# Minibinder design against a Dyadobacter DUF2958 protein

The target is a DUF2958 domain-containing protein from an unclassified Dyadobacter.

Target sequence: MSQMIPQNLIEIMIHNAQEVQNDLGKDHSPVVKLHSKYGRAIWLLSELDPVNNIAFGLCDLGQGKPELSYVSLTDLASIKHARLKVPMVEADPGFDGKYPMSIYLKAAKAAGRVVEDDAVLLKV

Starting binder: EKLLDILLKNIEKYEELGYASKGESEEEEEAREEFEEELEKVREIVERIVEENEIDEEKERKLAGAIRLKLRSLYIKFLAKIR

A model of the two together, with the target as the first chain:
């Protein structure tokens, strides 16, 4: 019953990836934010290949090196806490990706971490 | 049409997008040159694979997917640098 990413957001990410095939210059906004419940990792994802279940987006593992990455949603969903046996990665339901991915990337590289503050992102 | 041939066409379109970005600063020119260099490296790899023509369907599909994602990353990184 519980799914890491709501199905409607999955469909949007699939659509975004399809749009890129017909317009290579698309700079999609992140659709979903995933985070580690017991760590510092953050993923801002905009596109999904449903055949391989691989998403594209901005990844910040908490080591000061945010970067664009490809991540298996299957792998992320499989990560469990060693003792608690609960999923480690969950979506942030309040996330609203208002800016293109390139703006999030530029801000993140300058800060050394994912930035969500509108005051900062508007000045990029 | 083979997936890798489509990617070669995509590389040409990305080159056009890089050229069409009209930034004049040294930083923007450096970003454009870096983008073009990386695109050429990808093109060389794809052309070599197409020329050898010894890849099975599943392997081609996986490789094309990886290349498409690499091109995507190069472009978004380029856009971030010229903003």
């Amino acid at each position: 019953m519980s799914q890491m990413i709501p199905q409607n957001l999955i469909e949007i990410m699939i659509h975004n990836a399809q749009e890129v095939q017909n317009d290579l210059g698309k700079d999609h906004s992140p659709v979903v934010k995933l985070h580690s419940k017991y760590g510092r990792a953050i993923w801002l994802l905009s596109e999904l290949d449903p055949v391989n279940n691989i998403a594209f987006g901005l990844c910040d593992l908490g080591q000061g090196k945010p970067e664009l990455s490809y991540v298996s949603l299957t792998d992320l969903a499989s990560i469990k806490h060693a003792r608690l046996k609960v999923p480690m990665v969950e979506a942030d339901p309040g996330f609203d990706g208002k800016y293109p991915m390139s703006i999030y990337l530029k801000a993140a590289k300058a800060a050394g971490r994912v930035v969500e503050d509108d005051a900062v992102l508007l000045k990029v | 049409e083979k997936l890798l041939d489509i990617l070669l066409k995509n590389i040409e379109k990305y080159e056009e997008l890089g050229y069409a970005s009209k930034g004049e600063s040294e930083e923007e020119e450096e970003a454009r040159e870096e983008f073009e260099e990386e695109l050429e490296k990808v093109r060389e790899i794809v052309e070599r694979i197409v020329e050898e023509n010894e890849i099975d369907e599943e392997k081609e599909r996986k490789l094309a997917g990886a290349i498409r994602l690499k091109l995507r990353s190069l472009y978004i990184k380029f856009l971030a640098k010229i903003r």

All structures and binding effects described here are computed predictions, not measurements.

1. G65A and A80S alter binder helix 3, where G65 has no steady contact and A80 rests against the target helix at S102, L105 and K106. The variant scores level with the starting design, which remains the parent. S80 keeps the same neighbors and A65 only grazes target D49 and N52, so both sites seem to accept a small side chain.

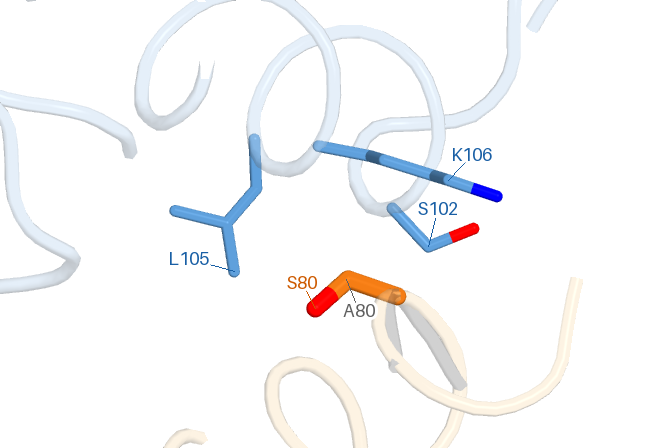
A80S beside target S102, L105 and K106, with the old side chain gray, the new one orange and target residues blue. Dashes in these pictures mark polar contacts in a single prediction; only those that persist from model to model count as bonds in the text.

2. R68E and L79Q replace a helix 3 arginine that brushes target Q21 and E47 and a leucine lying against target D27. Predicted affinity decreases, and neither mutation is kept. E68 still brushes Q21, while Q79 hardly reaches D27 and S102. Losing the leucine's packing may be the cost.

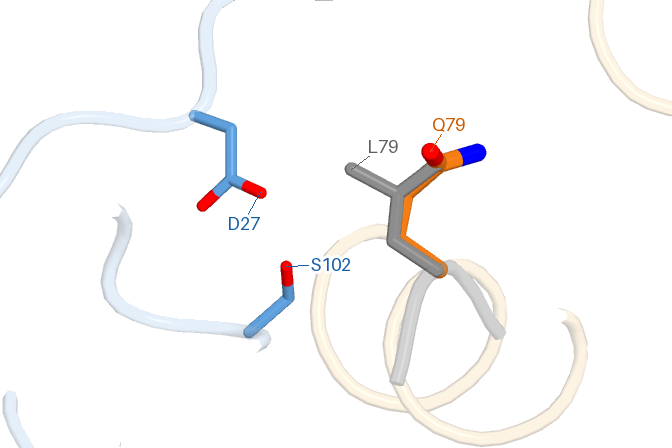
L79Q with target D27 and S102.

3. Y75S, I76N and A80H come together in helix 3. Y75 touches target G25, I76 nestles among target D27, F56, L68, M101 and S102, and A80 meets the target helix. The variant scores far below the parent and is dropped. It cannot be placed reliably on the target. A polar asparagine in a largely hydrophobic site, a crowding histidine and the missing ring could each contribute.

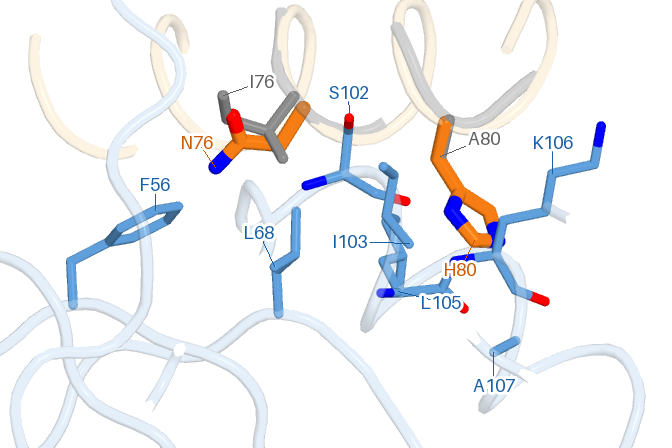
I76N and A80H laid onto the parent's pose, near target F56, L68, S102, L105 and K106.

4. N10T changes a helix 1 contact with target L24, and R83Y replaces the terminal arginine, which forms a salt bridge with target D27 and hydrogen bonds to S102 and, through backbone, K106. The predicted effect is strongly negative, so the parent stays. T10 still meets L24. Y83 offers D27 only a neutral hydrogen bond and loses the one to S102, making the missing charge a likely cause.

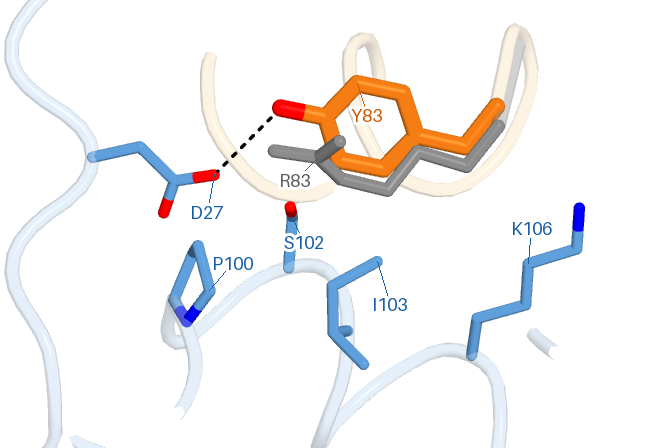
R83Y with target D27, S102, I103 and K106.

5. R72Y and L79N change two helix 3 residues. R72 lies against target V20 and F56, pairs with E47 and hydrogen bonds to the K26 backbone, while L79 touches target D27. The pair is computed to be highly unfavorable and is discarded. No dependable binding mode emerges. Tyrosine cannot supply arginine's charge or flexible reach, though the lost leucine may also matter.

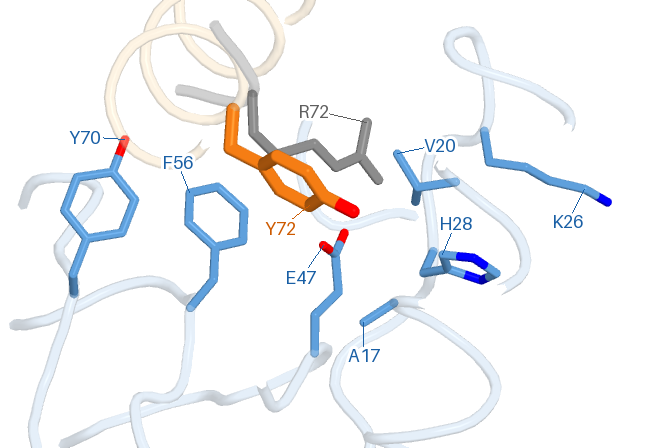
R72Y laid onto the parent's pose, near target V20, K26, E47 and F56.

6. A66I enlarges a helix 3 residue with no steady contact, and A80S returns beside target S102, L105 and K106. Predicted affinity increases, and this variant becomes the parent. I66 packs against target Y70, while binder K62 gains contact with target N52 and binder R72 bonds to the target L24 backbone. Since S80 keeps alanine's contacts and brought no gain in variant 1, isoleucine covering the aromatic ring is the likelier explanation.

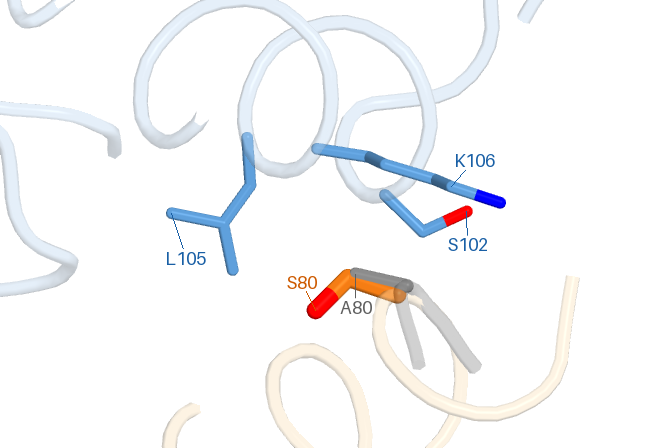
A80S with target S102, L105 and K106.

7. K62F, L69F and K77E all lie in helix 3. K62 touches target N52 and makes a backbone hydrogen bond with it, L69 contacts target I54 and Y70, and K77 grazes target L68 and L105. The variant scores above the parent and replaces it. F69 spreads over the target strands at E47, L48, D49, I54, A55, F56 and Y70. E77 packs on L105 and pairs with target K109, and F62 stays against N52. The ring's broad coverage at 69 is a plausible source of the gain, but no mutation is tested alone.

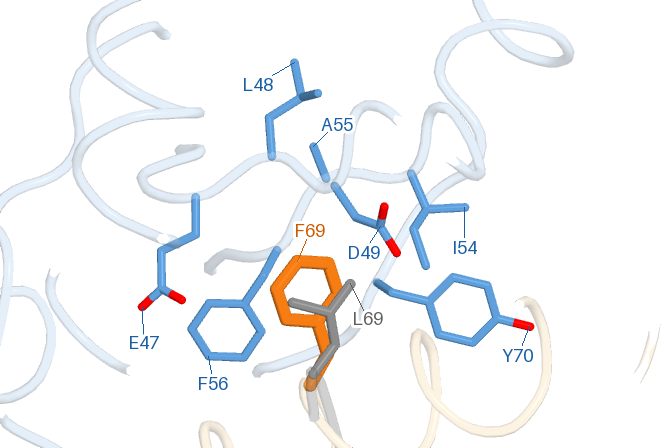
L69F against target E47, L48, D49, I54, A55, F56 and Y70.

8. Y14H replaces a helix 1 tyrosine that packs on target L24 and bonds to its backbone, and S73R replaces a helix 3 serine against target F56 and L68. By the score the variant is far inferior, and it is set aside. H14 loses the hydrogen bond. R73 reaches target E67 for a salt bridge but leaves F56, and binder E77 parts from target K109. Arginine may be too bulky here, or histidine a poor substitute for tyrosine.

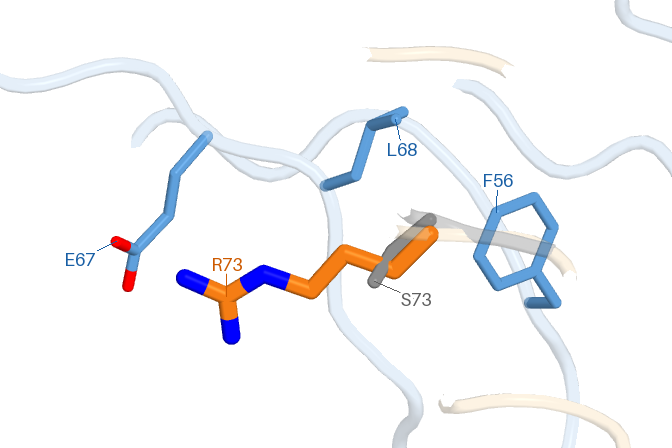
S73R with target F56, E67 and L68.

9. Y14F, I76E and S80A alter the binder's contacts with, respectively, target L24, the patch of F56, L68, M101 and S102, and the target helix. Predicted affinity decreases sharply, and the parent stands. F14 lacks the hydrogen bond, and A80 keeps serine's contacts. E76 puts a negative charge among hydrophobic residues and close to target D27, probably a costly combination despite a new bond to the S102 backbone.

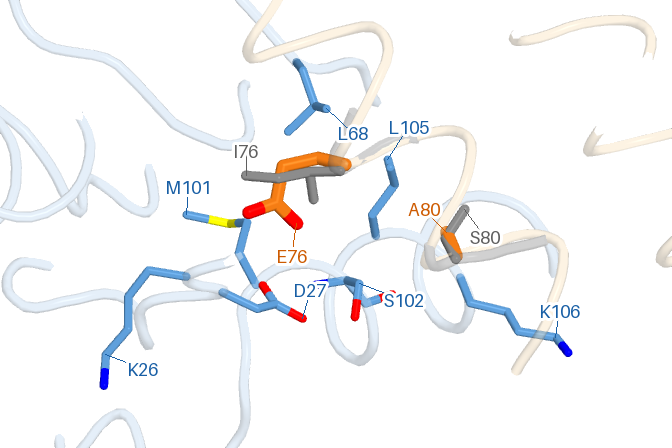
I76E and S80A with target D27, L68, M101, S102, L105 and K106.

10. K13E reverses a helix 1 charge beside target L24. In helix 3, K59E changes a residue with no steady contact, and G65A one that skims target D49, N52 and I54. The predicted effect is neutral, and none is adopted. E13 still packs on L24, suggesting that this contact does not depend on charge. A65 settles against D49, and E59 stays clear.

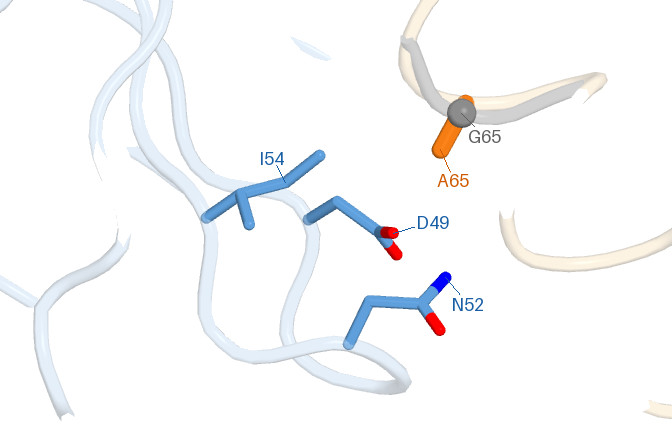
G65A with target D49, N52 and I54.

11. D5E in helix 1 and I55L in a binder loop change residues without lasting target contact. The score is essentially unchanged, as is the parent. Both replacements are conservative and remain off the interface.

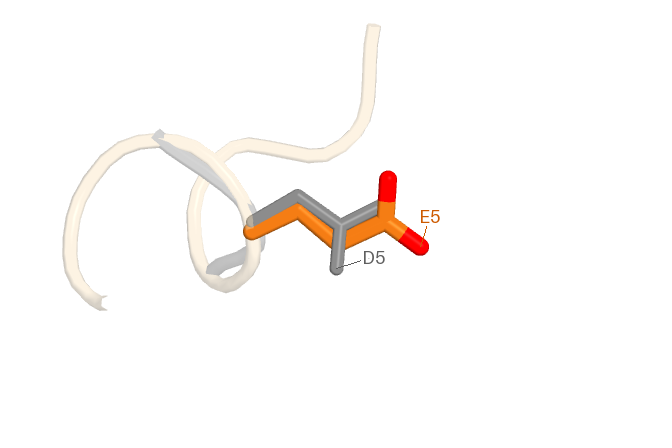
D5E, with no target residue near enough to draw.

12. E37R in helix 2 and N53E in a binder loop lie off the interface, while S73A alters the contact with target F56 and L68. Predicted affinity holds steady, and the parent is retained. R37 and E53 engage nothing, and A73 keeps both neighbors, so the serine hydroxyl looks dispensable. The salt bridge from binder E77 to target K109 disappears without evident cost.

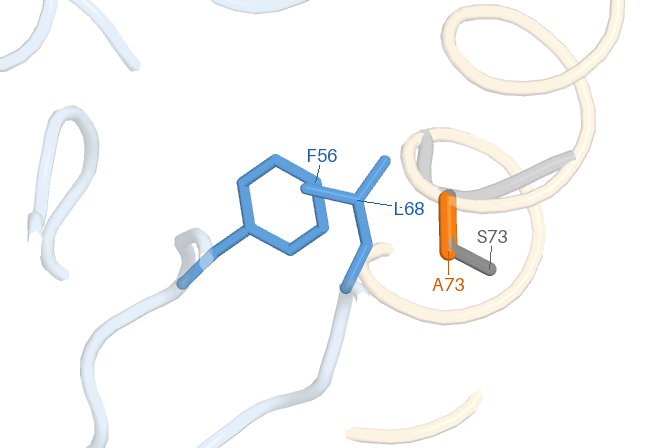
S73A with target F56 and L68.

13. K59E, G65A and S73A are combined in helix 3, where K59 is free of the target, G65 skims target D49, N52 and I54, and S73 meets target F56 and L68. The variant ties with the parent and is not kept. A65 and A73 pack as in variants 10 and 12, apparently adding too little surface to matter.

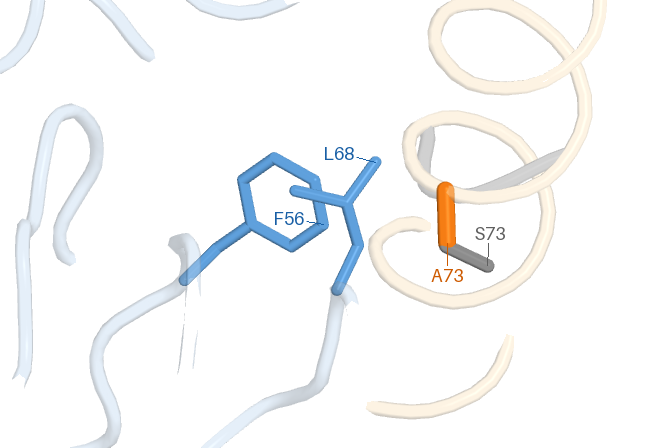
S73A beside target F56 and L68.

14. E16K in helix 1 and E36L in helix 2 remove two glutamates that have no steady target contact. The pair is computed to be neutral, leaving the parent in place. Neither new residue engages the target, which probably explains the result.

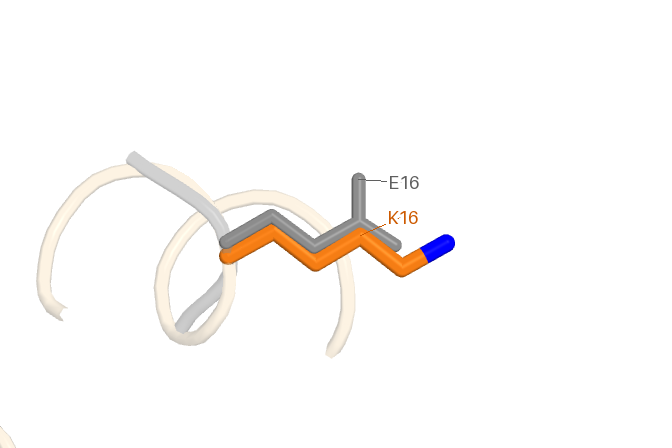
E16K, with no target residue within drawing range.

15. Y14F removes the hydroxyl that bonds to the target L24 backbone. In helix 3, R61S changes a residue with a backbone hydrogen bond to target N52, and R68L one that grazes target A17. The variant scores well below the parent, a large loss, and is rejected. S61 bonds to N52, L68 of the binder packs on target V20 and Q21, and F14 covers target L24 and G25. Binder K13 and L17 leave L24, hinting at a shift of helix 1, but the contacts give no clear explanation.

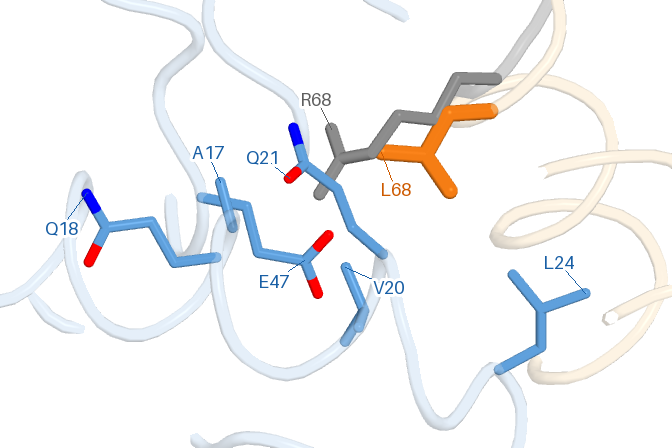
R68L with target A17, V20, Q21, L24 and E47.

16. R68E changes the arginine near target A17, and E77Q neutralizes the glutamate that touches target L105 and pairs with K109. Predicted affinity is about the same, and the parent stays. E68 bonds to target Q21, and Q77 keeps L105 without the salt bridge. This tolerance points toward L79Q in variant 2, although that parent differed. Binder Y14 also loses its hydrogen bond, so that bond alone is unlikely to explain variants 8, 9 and 15.

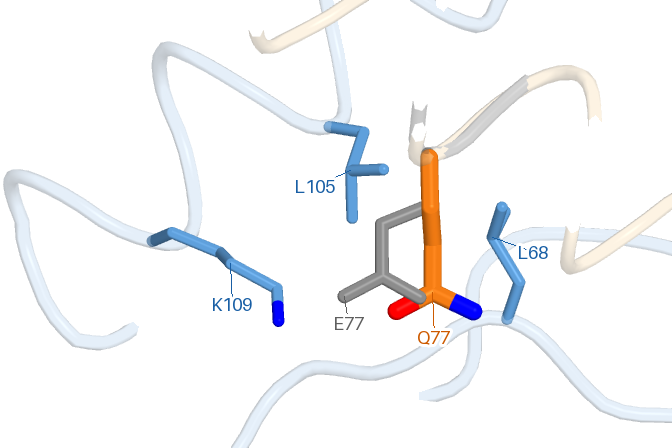
E77Q with target L68, L105 and K109.

The best design is variant 7, which carries K62F, A66I, L69F, K77E and A80S and scores above the start, with a confidently modelled interface.

Final binder: EKLLDILLKNIEKYEELGYASKGESEEEEEAREEFEEELEKVREIVERIVEENEIDEEKERFLAGIIRFKLRSLYIEFLSKIR

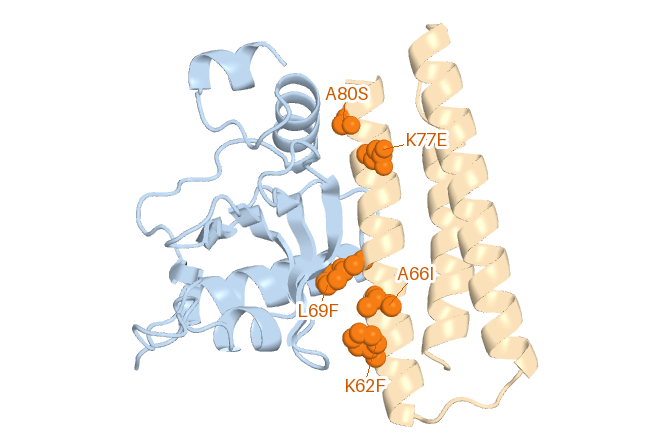
The final complex, with the target pale blue, the binder pale orange and side chains that differ from the start as orange spheres.

The predictions favor a binder whose helix 3 lays hydrophobic side chains across the target strands: I66 on target Y70, F69 over the surface around I54 and F56, and I76 against F56, L68 and M101. They also favor arginines at binder 72 and 83, paired with target E47 and D27, and leucine at binder 79. Small residues, alanine or serine, suit binder 73 and 80. Helix 1 covers target L24, and tyrosine is the safest choice at binder 14, since every variant replacing it scores far lower.

The changes to avoid are polar or acidic residues at binder 76, bulk at 73 or 80, and loss of either arginine, though each is inferred from combined mutations. The salt bridge to target K109 appears optional, and the substitutions tried away from the interface bring no predicted gain.